Designing an antibody Fv against a bacterial SCP domain

The starting design is an antibody Fv docked against a bacterial SCP orthologue domain-containing protein from Actinospica acidithermotolerans. All structures and binding effects described here come from computation, not measurement.

Target sequence: MDRKELAAAVRESVRAFAQKVPGRSVELRVPPFVAVQCVEGPRHTRGTPPNIVETDAATWLALADGSLVWADAIADGRVRASGPRSDLSAFLPL

Starting design: VH: QVQLQQSGAELVRPGTSVKMSCKAAGYTFTNLDIGWIKQRPGHGLEWIGDIFRPFGITNYNEKFKVKATLTADTSSVTAYMQLSSLTSEDSAIYYCTRLPGSEGNYWGQGTLVTVSA VL: DIVMTQSPSSLAMSVGQKVTLSCKSSQSLPDEEYEINTFAWYQQKPGQSPKMLVYFVSRRASGVPDRFIGSGSGTDFTLTISSVQAEDLADYFCQQTSDDTVTFGAGTKLELK

The two are predicted to dock like this:
């Protein structure tokens, strides 16, 4: 897998997540490749959003394909999730 | 707080190679995507390439594909860049950084390379 | 490859004046309803590493004063310093990462009169 393939896989899966779980209440970030808004709920329009999920590309892809369970990723510090709507476990794997 | 620490300044002769390091400290993620940036007076900031450590995947700016080699140590949070066949055009400050896609953006202090006959 | 064009190349200002720096991209940068634009602004003081001022077009990084205001969409982006201070003497760079490459503008040098 080269860099271009990794970027495409991350971007495609994050965009697919946002389409599966549309909304503007959670900001899902997989730096440096992509960030999207997702999950139904109140839209946040100022500064830093109240619900953030941030992780790396390898962790995101493992969550998306089901080889890593959300609870384990949180416990291992592989995902930063903050805010009351930041638990994405019900929507994974894709 | 993530902190990127780079190796010290290098004074080298034309035609030789130099290898510099970038070590992450205070990092909570096990996976690290490190970008390398060249800065010369009057030439701004030029992206050399990046390495995504978990997969060993490199991506180079075509301009630097022959000049630079990016590697990483799998047993520590250290990335390396080697510059080959040095010329005076390679005299610059070289930064390592985690490029933006989140509110956290981290730059090393830079490694000065001076190529002098 | 996306070319980032900054203007002006340099600017001399007095303390308290409003400054607007421009960065134009050669292609429209993503700003879709569900996809966030990763455009950023950096400040670099003499002898220091670049420091992120603004990310996602308009969000100030931690510890960045309120006088720094980022805005824009499509191809046109601005950084406004509402009341320039002496410590704002620096080079300012814009950056994009939307096309699997990283490109920076050539920079704007802010000098005090």
């Amino acid at each position: 897998m080269d860099r271009k393939e990794l970027a495409a896989a991350v971007r495609e899966s994050v965009r697919a997540f946002a389409q599966k779980v549309p909304g503007r209440s959670v900001e899902l970030r997989v730096p440096p490749f992509v960030a999207v808004q997702c999950v139904e709920g109140p839209r946040h329009t100022r500064g830093t959003p109240p619900n953030i999920v941030e992780t790396d590309a390898a962790t995101w892809l493992a969550l998306a394909d089901g080889s890593l369970v959300w609870a384990d990723a949180i416990a291992d510090g592989r995902v930063r999730a903050s805010g009351p709507r930041s638990d994405l476990s019900a929507f994974l794997p894709l | 707080q993530v902190q990127l620490q780079q190796s010290g300044a290098e004074l080298v002769r034309p035609g030789t190679s130099v290898k510099m390091s970038c070590k992450a400290a205070g990092y909570t993620f096990t996976n690290l995507d490190i970008g390398w940036i060249k800065q010369r007076p009057g030439h701004g900031l030029e992206w050399i390439g990046d390495i995504f450590r978990p997969f060993g995947i490199t991506n180079y700016n075509e301009k630097f594909k022959v000049k630079a080699t990016l590697t990483a140590d799998t047993s520590s949070v250290t990335a390396y860049m080697q510059l080959s066949s040095l010329t005076s055009e390679d005299s610059a400050i070289y930064y390592c950084t985690r490029l933006p896609g989140s509110e956290g953006n981290y730059w090393g202090q830079g490694t000065l390379v001076t190529v002098s006959a | 490859d996306i070319v980032m064009t900054q203007s002006p190349s340099s600017l001399a200002m007095s303390v308290g004046q409003k400054v607007t720096l421009s960065c134009k991209s050669s292609q429209s940068l993503p700003d879709e309803e569900y996809e966030i634009n990763t455009f950023a602004w950096y400040q670099q003081k003499p002898g220091q590493s670049p420091k992120m001022l603004v990310y996602f077009v308009s969000r100030r990084a931690s510890g960045v004063p309120d006088r720094f205001i980022g805005s824009g969409s499509g191809t046109d982006f601005t950084l406004t310093i509402s009341s320039v201070q002496a410590e704002d003497l620096a080079d300012y760079f814009c950056q994009q990462t939307s096309d699997d490459t990283v490109t920076f503008g050539a920079g704007t040098k802010l000098e005090l009169k």

Residues are numbered sequentially along each chain, not by an antibody scheme. In CDR-H2, heavy-chain Phe52, Phe55 and Ile57 cover a target patch around Leu6 and Ala58, while heavy-chain Asp50 forms a salt bridge with target Arg3. In CDR-L1, light-chain Tyr34 and Ile36 pair backbone to backbone with target strand residues Gln37 and Ala35. Nearby, light-chain Glu33, Glu35 and Asp100 form salt bridges with target Arg24, Arg15 and Arg11, respectively.

Each mutant is built on, and compared with, the best design so far, called the incumbent.

1. What happens when heavy-chain R98V is combined with light-chain E33W, R59M and T97Y? Heavy-chain Arg98 and light-chain Thr97 only graze the target, while light-chain Glu33 and Arg59 form salt bridges with target Arg24 and Glu27. The result is a predicted loss. The mutant cannot be placed reliably, so its contacts are unknown. Removing charged partners may contribute, but no single swap can be blamed.

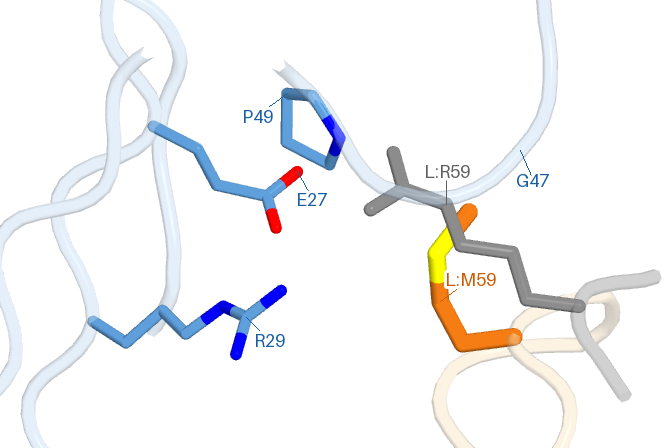
Light-chain R59M, laid onto the earlier pose near target Glu27 and Arg29, with the old side chain gray, the new one orange and target residues blue. Only one of the repeated predictions is pictured each time, with dashes for its possible hydrogen bonds; the text counts only contacts that most of the models share.

2. What does light-chain D99V do? Asp99, in CDR-L3, has no lasting contact with the target. The swap is predicted to boost binding greatly, and this mutant becomes the incumbent. Valine makes no lasting contact either. Elsewhere, heavy-chain Asn31 gains a hydrogen bond to target Thr59 and heavy-chain Phe55 reaches target Met1, while light-chain Asp100 loses its salt bridge. These changes hardly explain so large a gain, which may come indirectly from how the loop settles.

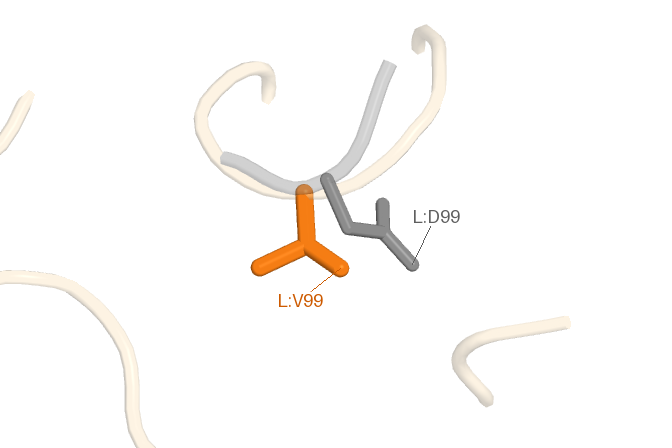
Light-chain D99V, with no target residue close enough to draw.

3. How does light-chain Y55R fare? This framework tyrosine just brushes target Arg29. The swap is predicted to destabilize the complex severely. The new arginine sets its positive charge beside that of target Arg29, and repulsion is the likely cause. Other contacts go too, including the hydrogen bond from heavy-chain Ser102 to target Glu54.

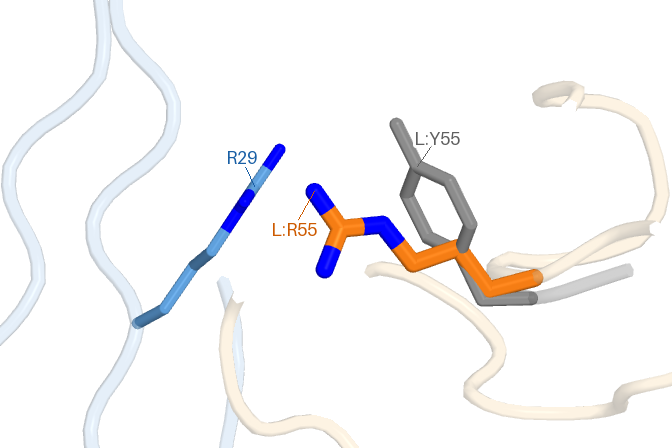
Light-chain Y55R beside target Arg29.

4. What follows from light-chain Y34N? Tyr34 rests against target Val36 and pairs through its backbone with target Gln37. Predicted binding is essentially unchanged, and the incumbent stays. Asparagine gives up the packing but keeps the backbone hydrogen bond, suggesting that the main chain matters more here than the aromatic ring.

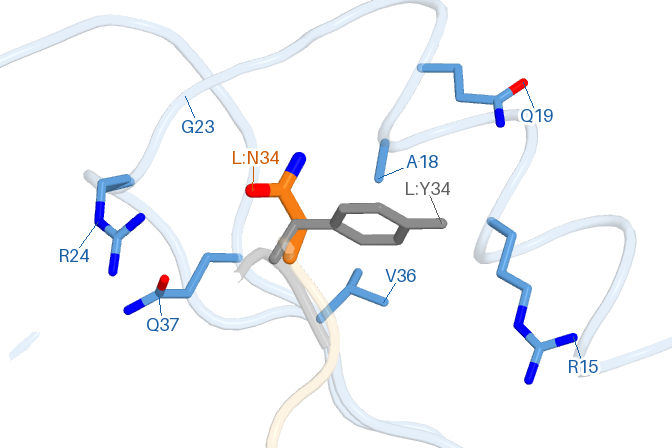
Light-chain Y34N near target Arg24, Val36 and Gln37.

5. What is the effect of light-chain E32K? Glu32, in CDR-L1, holds no steady contact with the target. The predicted loss is large. Lysine finds no partner either, but the pose shifts, and light-chain Tyr34 loses its pairing with target Gln37 while light-chain Glu33 loses target Arg24. Reversing a charge near an arginine-rich surface may unsettle this version of the loop, though no direct contact shows that.

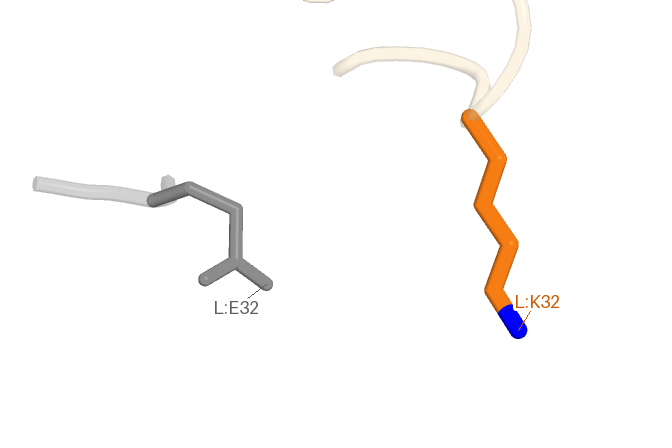
Light-chain E32K, with the old binder laid onto the new pose and no target residue close enough to draw.

6. How does the complex respond to heavy-chain G101M? Gly101, in CDR-H3, lightly touches target Pro31. This swap is expected to hurt badly. Methionine packs along the target from Pro31 to Val34, yet heavy-chain Phe55 loses target Met1 and light-chain Glu33 loses its salt bridge. The long side chain may act as a wedge, gaining local contact at the expense of the wider fit.

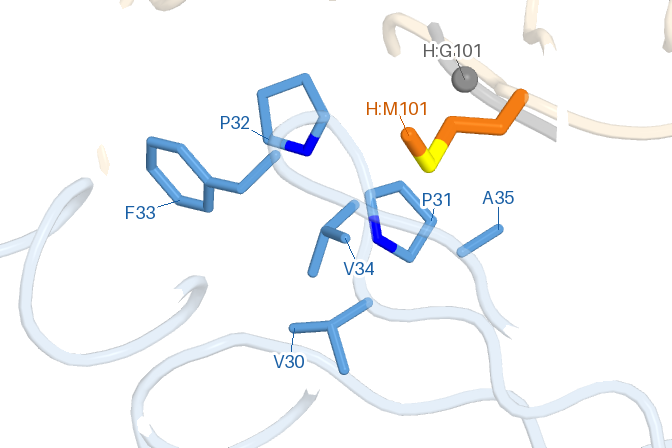
Heavy-chain G101M beside target Pro31, Pro32, Phe33 and Val34.

7. What about heavy-chain I57L? Ile57 lies against target Met1, Asp2, Arg3 and Leu6. The swap is predicted to weaken binding sharply. Leucine keeps target Arg3 and Leu6 but no longer reaches Met1 or Asp2, and heavy-chain Phe52 slips off target Arg3. The isomers branch at different carbons, so this site probably selects for shape as well as hydrophobicity.

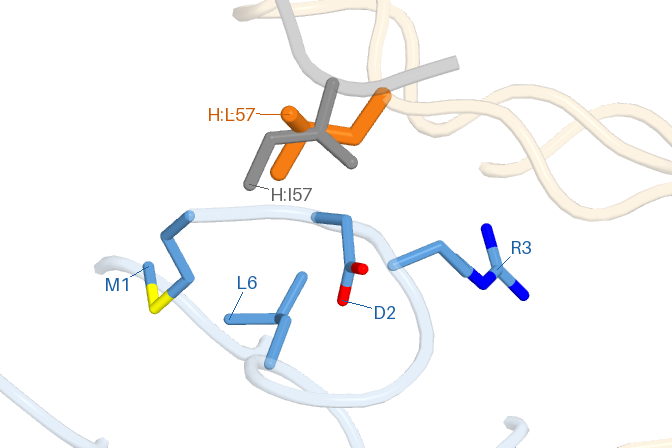
Heavy-chain I57L with target Met1, Asp2, Arg3 and Leu6.

8. What comes of heavy-chain T28G, N31D and S102G together with light-chain R59K? Heavy-chain Thr28 skims target Asp76 and Gly77, Asn31 touches target Asp56 and hydrogen-bonds to Thr59, and Ser102 hydrogen-bonds to target Glu54. Light-chain Arg59 pairs with target Glu27. The set is predicted to diminish binding. Lysine preserves the salt bridge, but the hydrogen bonds of heavy-chain positions 31 and 102 disappear. Those losses are plausible causes, as is placing an aspartate near target Asp56, though none is tested alone.

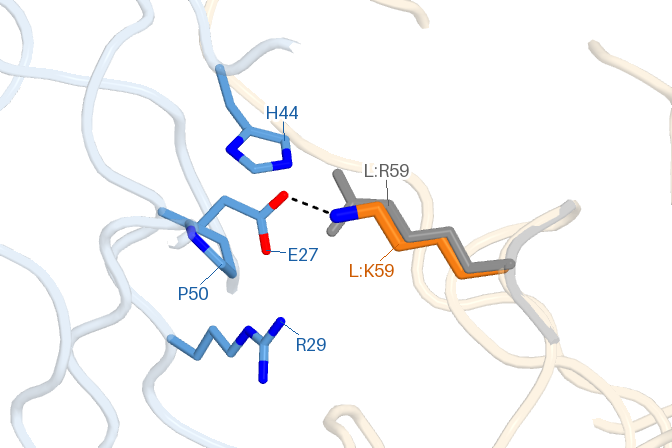
Light-chain R59K near target Glu27 and Arg29.

9. Where does heavy-chain G101V lead when joined by light-chain E33V, E35A and S98T? Heavy-chain Gly101 and light-chain Ser98 graze target Pro31 and Arg11, respectively. Light-chain Glu33 pairs with target Arg24, while Glu35 pairs with target Arg15 and packs against Val34. A large loss is predicted, and no dependable pose emerges. Stripping acids that face arginines could be responsible, as could branched bulk in CDR-H3, but the effects cannot be separated.

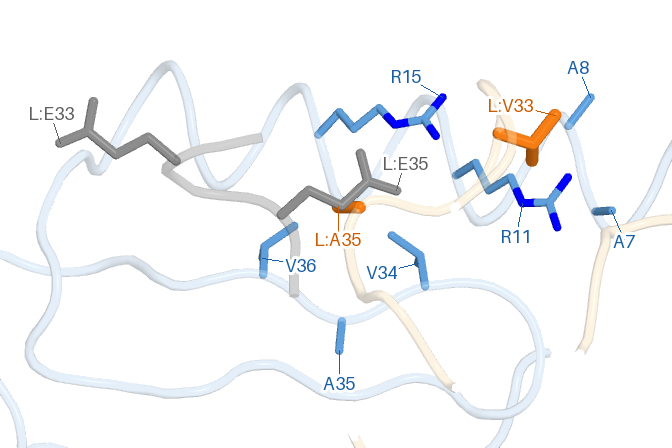
Light-chain E35A and E33V, laid onto the earlier pose near target Arg11, Arg15 and Val34.

10. How do heavy-chain I57V, L99M and E103L perform with light-chain D100N? Heavy-chain Ile57 covers the target's N-terminus, Leu99 rests on target Pro32, and Glu103 forms salt bridges with target Arg29 and Arg80. Light-chain Asp100 has a backbone hydrogen bond to target Arg3. Together the swaps are predicted to destabilize the complex greatly. The pose moves, valine misses target Leu6, methionine leaves target Pro32, and asparagine only skims target Lys4. The new leucine trades salt bridges for contact with target Glu54 and Thr55. Any of these may contribute, and the valine result is consistent with a site shaped for isoleucine.

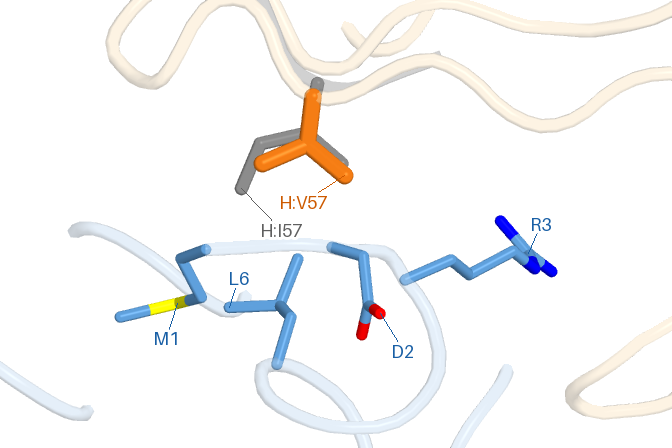
Heavy-chain I57V with target Met1, Asp2, Arg3 and Leu6.

11. What does light-chain T97I bring? In the incumbent, Thr97 of CDR-L3 hydrogen-bonds to the backbone of target Pro32. The swap is expected to hurt binding. Isoleucine has no hydroxyl and makes only glancing contact with the proline. Threonine probably suits this spot because it satisfies a backbone carbonyl that a hydrocarbon side chain cannot.

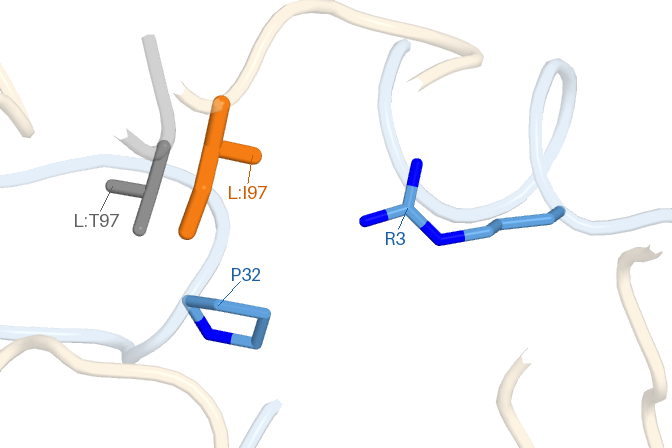
Light-chain T97I near target Arg3 and Pro32.

12. What results from heavy-chain N31V and F52D plus light-chain E33W and Y34Q? Heavy-chain Asn31 contacts target Asp56 and Thr59, and Phe52 nestles among target Arg3, Leu6, Pro32 and Phe33. Light-chain Glu33 and Tyr34 engage target Arg24 and Gln37. Binding is predicted to weaken greatly. In a shifted pose, valine has no steady contact and the new aspartate approaches the like charge of target Asp56. Tryptophan moves to target Lys4 and Arg11, and glutamine bonds to the backbone of target Pro32. Replacing a well-packed ring with a charge is a likely culprit, although that swap is not isolated.

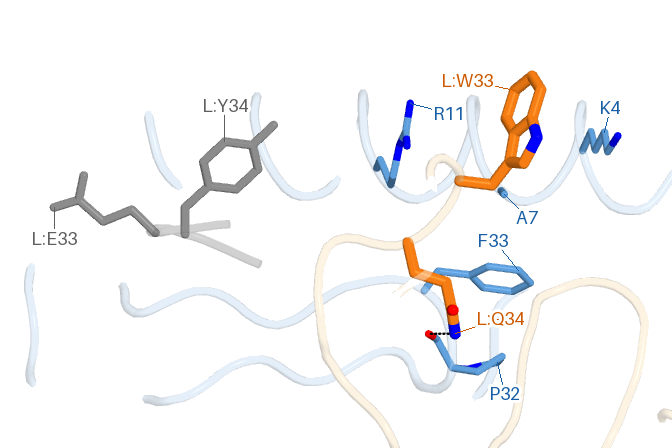
Light-chain Y34Q and E33W, with the old binder laid onto the new pose, near target Lys4, Arg11 and Pro32.

13. How does light-chain I36P turn out? Ile36 packs against target Glu27, Ala35, Val36 and Gln37, and pairs through its backbone with Ala35. The swap gives a predicted loss. Proline packs only on target Val34, and the pairings with both Ala35 and Gln37 vanish. Lacking an amide hydrogen and constraining the backbone, proline probably cannot lie properly along the target strand.

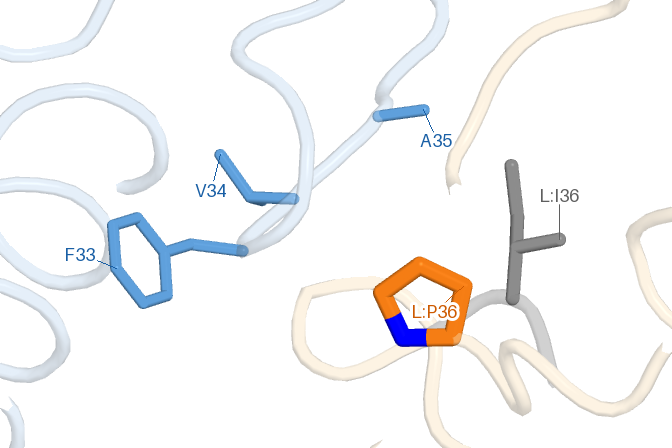
Light-chain I36P, with the old binder laid onto the new pose, near target Phe33, Val34 and Ala35.

14. What happens with heavy-chain N31S and light-chain E32K, Y34N and I36L? Heavy-chain Asn31 contacts target Asp56 and Thr59, light-chain Glu32 has no steady partner, and light-chain Tyr34 and Ile36 pair with the target strand. The combination is predicted to strengthen binding and becomes the incumbent. Serine hydrogen-bonds to target Asp56, while asparagine and leucine keep the backbone pairing. Lysine sits near the like charge of target Arg15, which should be unfavorable. The serine bond may help, but no swap can claim the credit. Since E32K alone gave a large predicted loss, its effect seems to depend on the accompanying swaps.

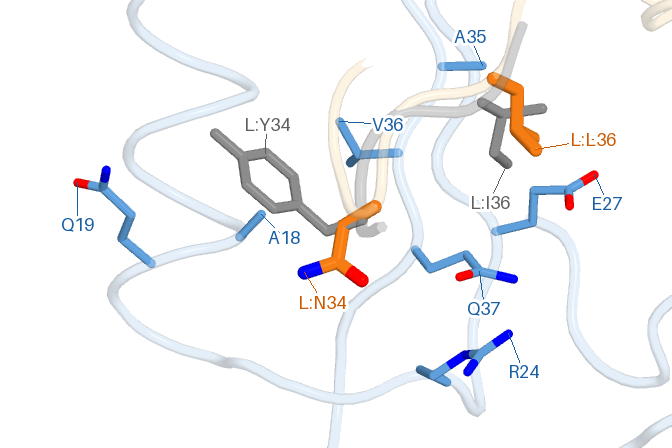
Light-chain Y34N and I36L near target Glu27, Ala35, Val36 and Gln37.

15. What does light-chain T38L change? Thr38, in CDR-L1, makes no lasting target contact. The swap is predicted to stabilize the complex, and this mutant takes over as incumbent. Leucine packs against target Phe33 and Val34, and light-chain Thr97 now also packs on target Pro32. The longer nonpolar side chain probably covers a hydrophobic surface that threonine could not reach.

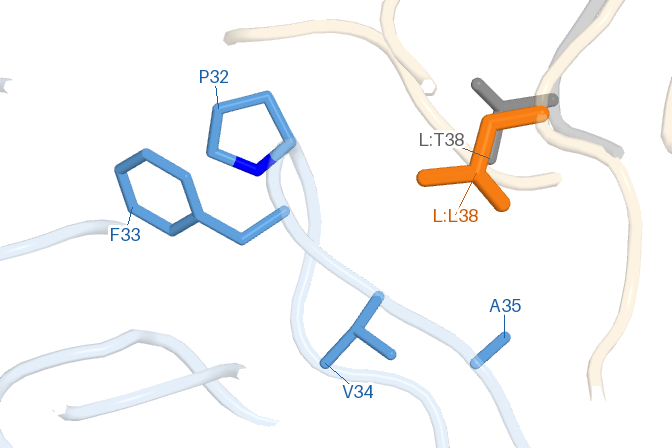
Light-chain T38L beside target Pro32, Phe33 and Val34.

16. How do heavy-chain F55Y, P100A and G101D fare alongside light-chain F56Y? Heavy-chain Phe55 covers target Met1, Leu6, Ala57 and Ala58, while Pro100 and Gly101 brush target Pro31. Light-chain Phe56 rests on target Arg29 and Ala35. Predicted binding stays about level, so the incumbent remains. Both tyrosines keep most of the earlier packing, and alanine touches target Asp56. The aspartate lies near the like charge of target Glu54, while heavy-chain Glu103 gains a salt bridge with target Arg29. Favorable and unfavorable changes may cancel.

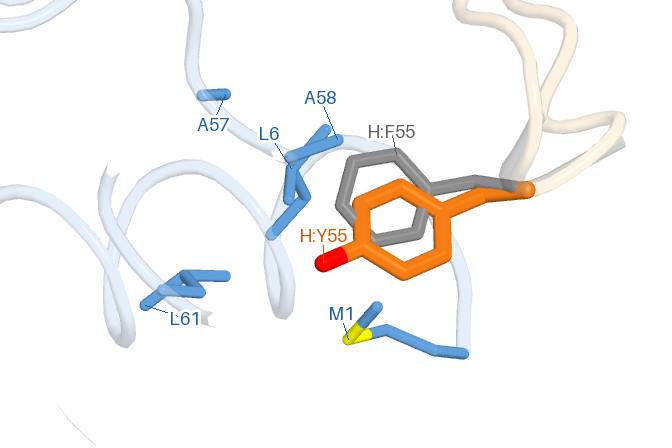
Heavy-chain F55Y with target Met1, Leu6, Ala57, Ala58 and Leu61.

The best design overall is mutant 15, carrying heavy-chain N31S and light-chain E32K, Y34N, I36L, T38L and D99V. It shows a large predicted gain over the start, and its interface is modelled with confidence.

Final design: VH: QVQLQQSGAELVRPGTSVKMSCKAAGYTFTSLDIGWIKQRPGHGLEWIGDIFRPFGITNYNEKFKVKATLTADTSSVTAYMQLSSLTSEDSAIYYCTRLPGSEGNYWGQGTLVTVSA VL: DIVMTQSPSSLAMSVGQKVTLSCKSSQSLPDKENELNLFAWYQQKPGQSPKMLVYFVSRRASGVPDRFIGSGSGTDFTLTISSVQAEDLADYFCQQTSVDTVTFGAGTKLELK

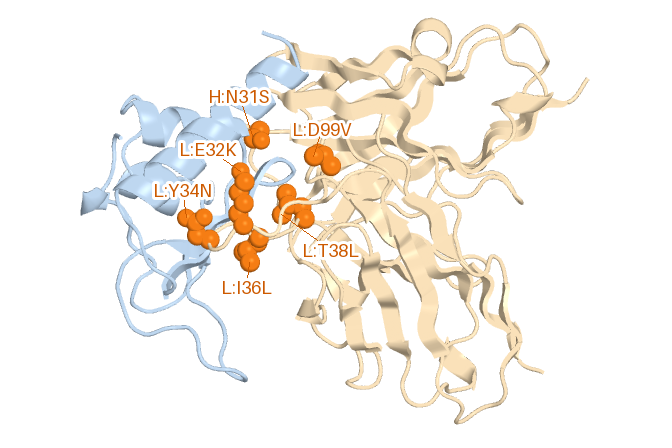
The whole final complex, with the target pale blue, the binder pale orange and the side chains that differ from the start as orange spheres.

What does this target want from a binder? The predictions favor close nonpolar packing in two areas. Around the target's N-terminus and Ala58, that means aromatic rings at heavy-chain 52 and 55 and isoleucine at heavy-chain 57. Along target Pro32 to Val34, it means leucines at light-chain 38 and heavy-chain 99. Light-chain 34 and 36 should keep their backbone pairing with the target strand, though their side chains allow some variation. Valine is favored over aspartate at light-chain 99, for reasons the contacts leave unclear.

Among polar contacts, the predictions favor threonine at light-chain 97, bonding to the backbone of target Pro32. The best design also places serines at heavy-chain 31 and 102 against target Asp56 and Glu54. It keeps salt bridges from heavy-chain Asp50 to target Arg3, light-chain Glu35 to target Arg15, and light-chain Arg59 to target Glu27, although their individual worth is untested.

The predictions argue against arginine at light-chain 55, proline at light-chain 36, a long side chain at heavy-chain 101, leucine at heavy-chain 57, and lysine introduced alone at light-chain 32.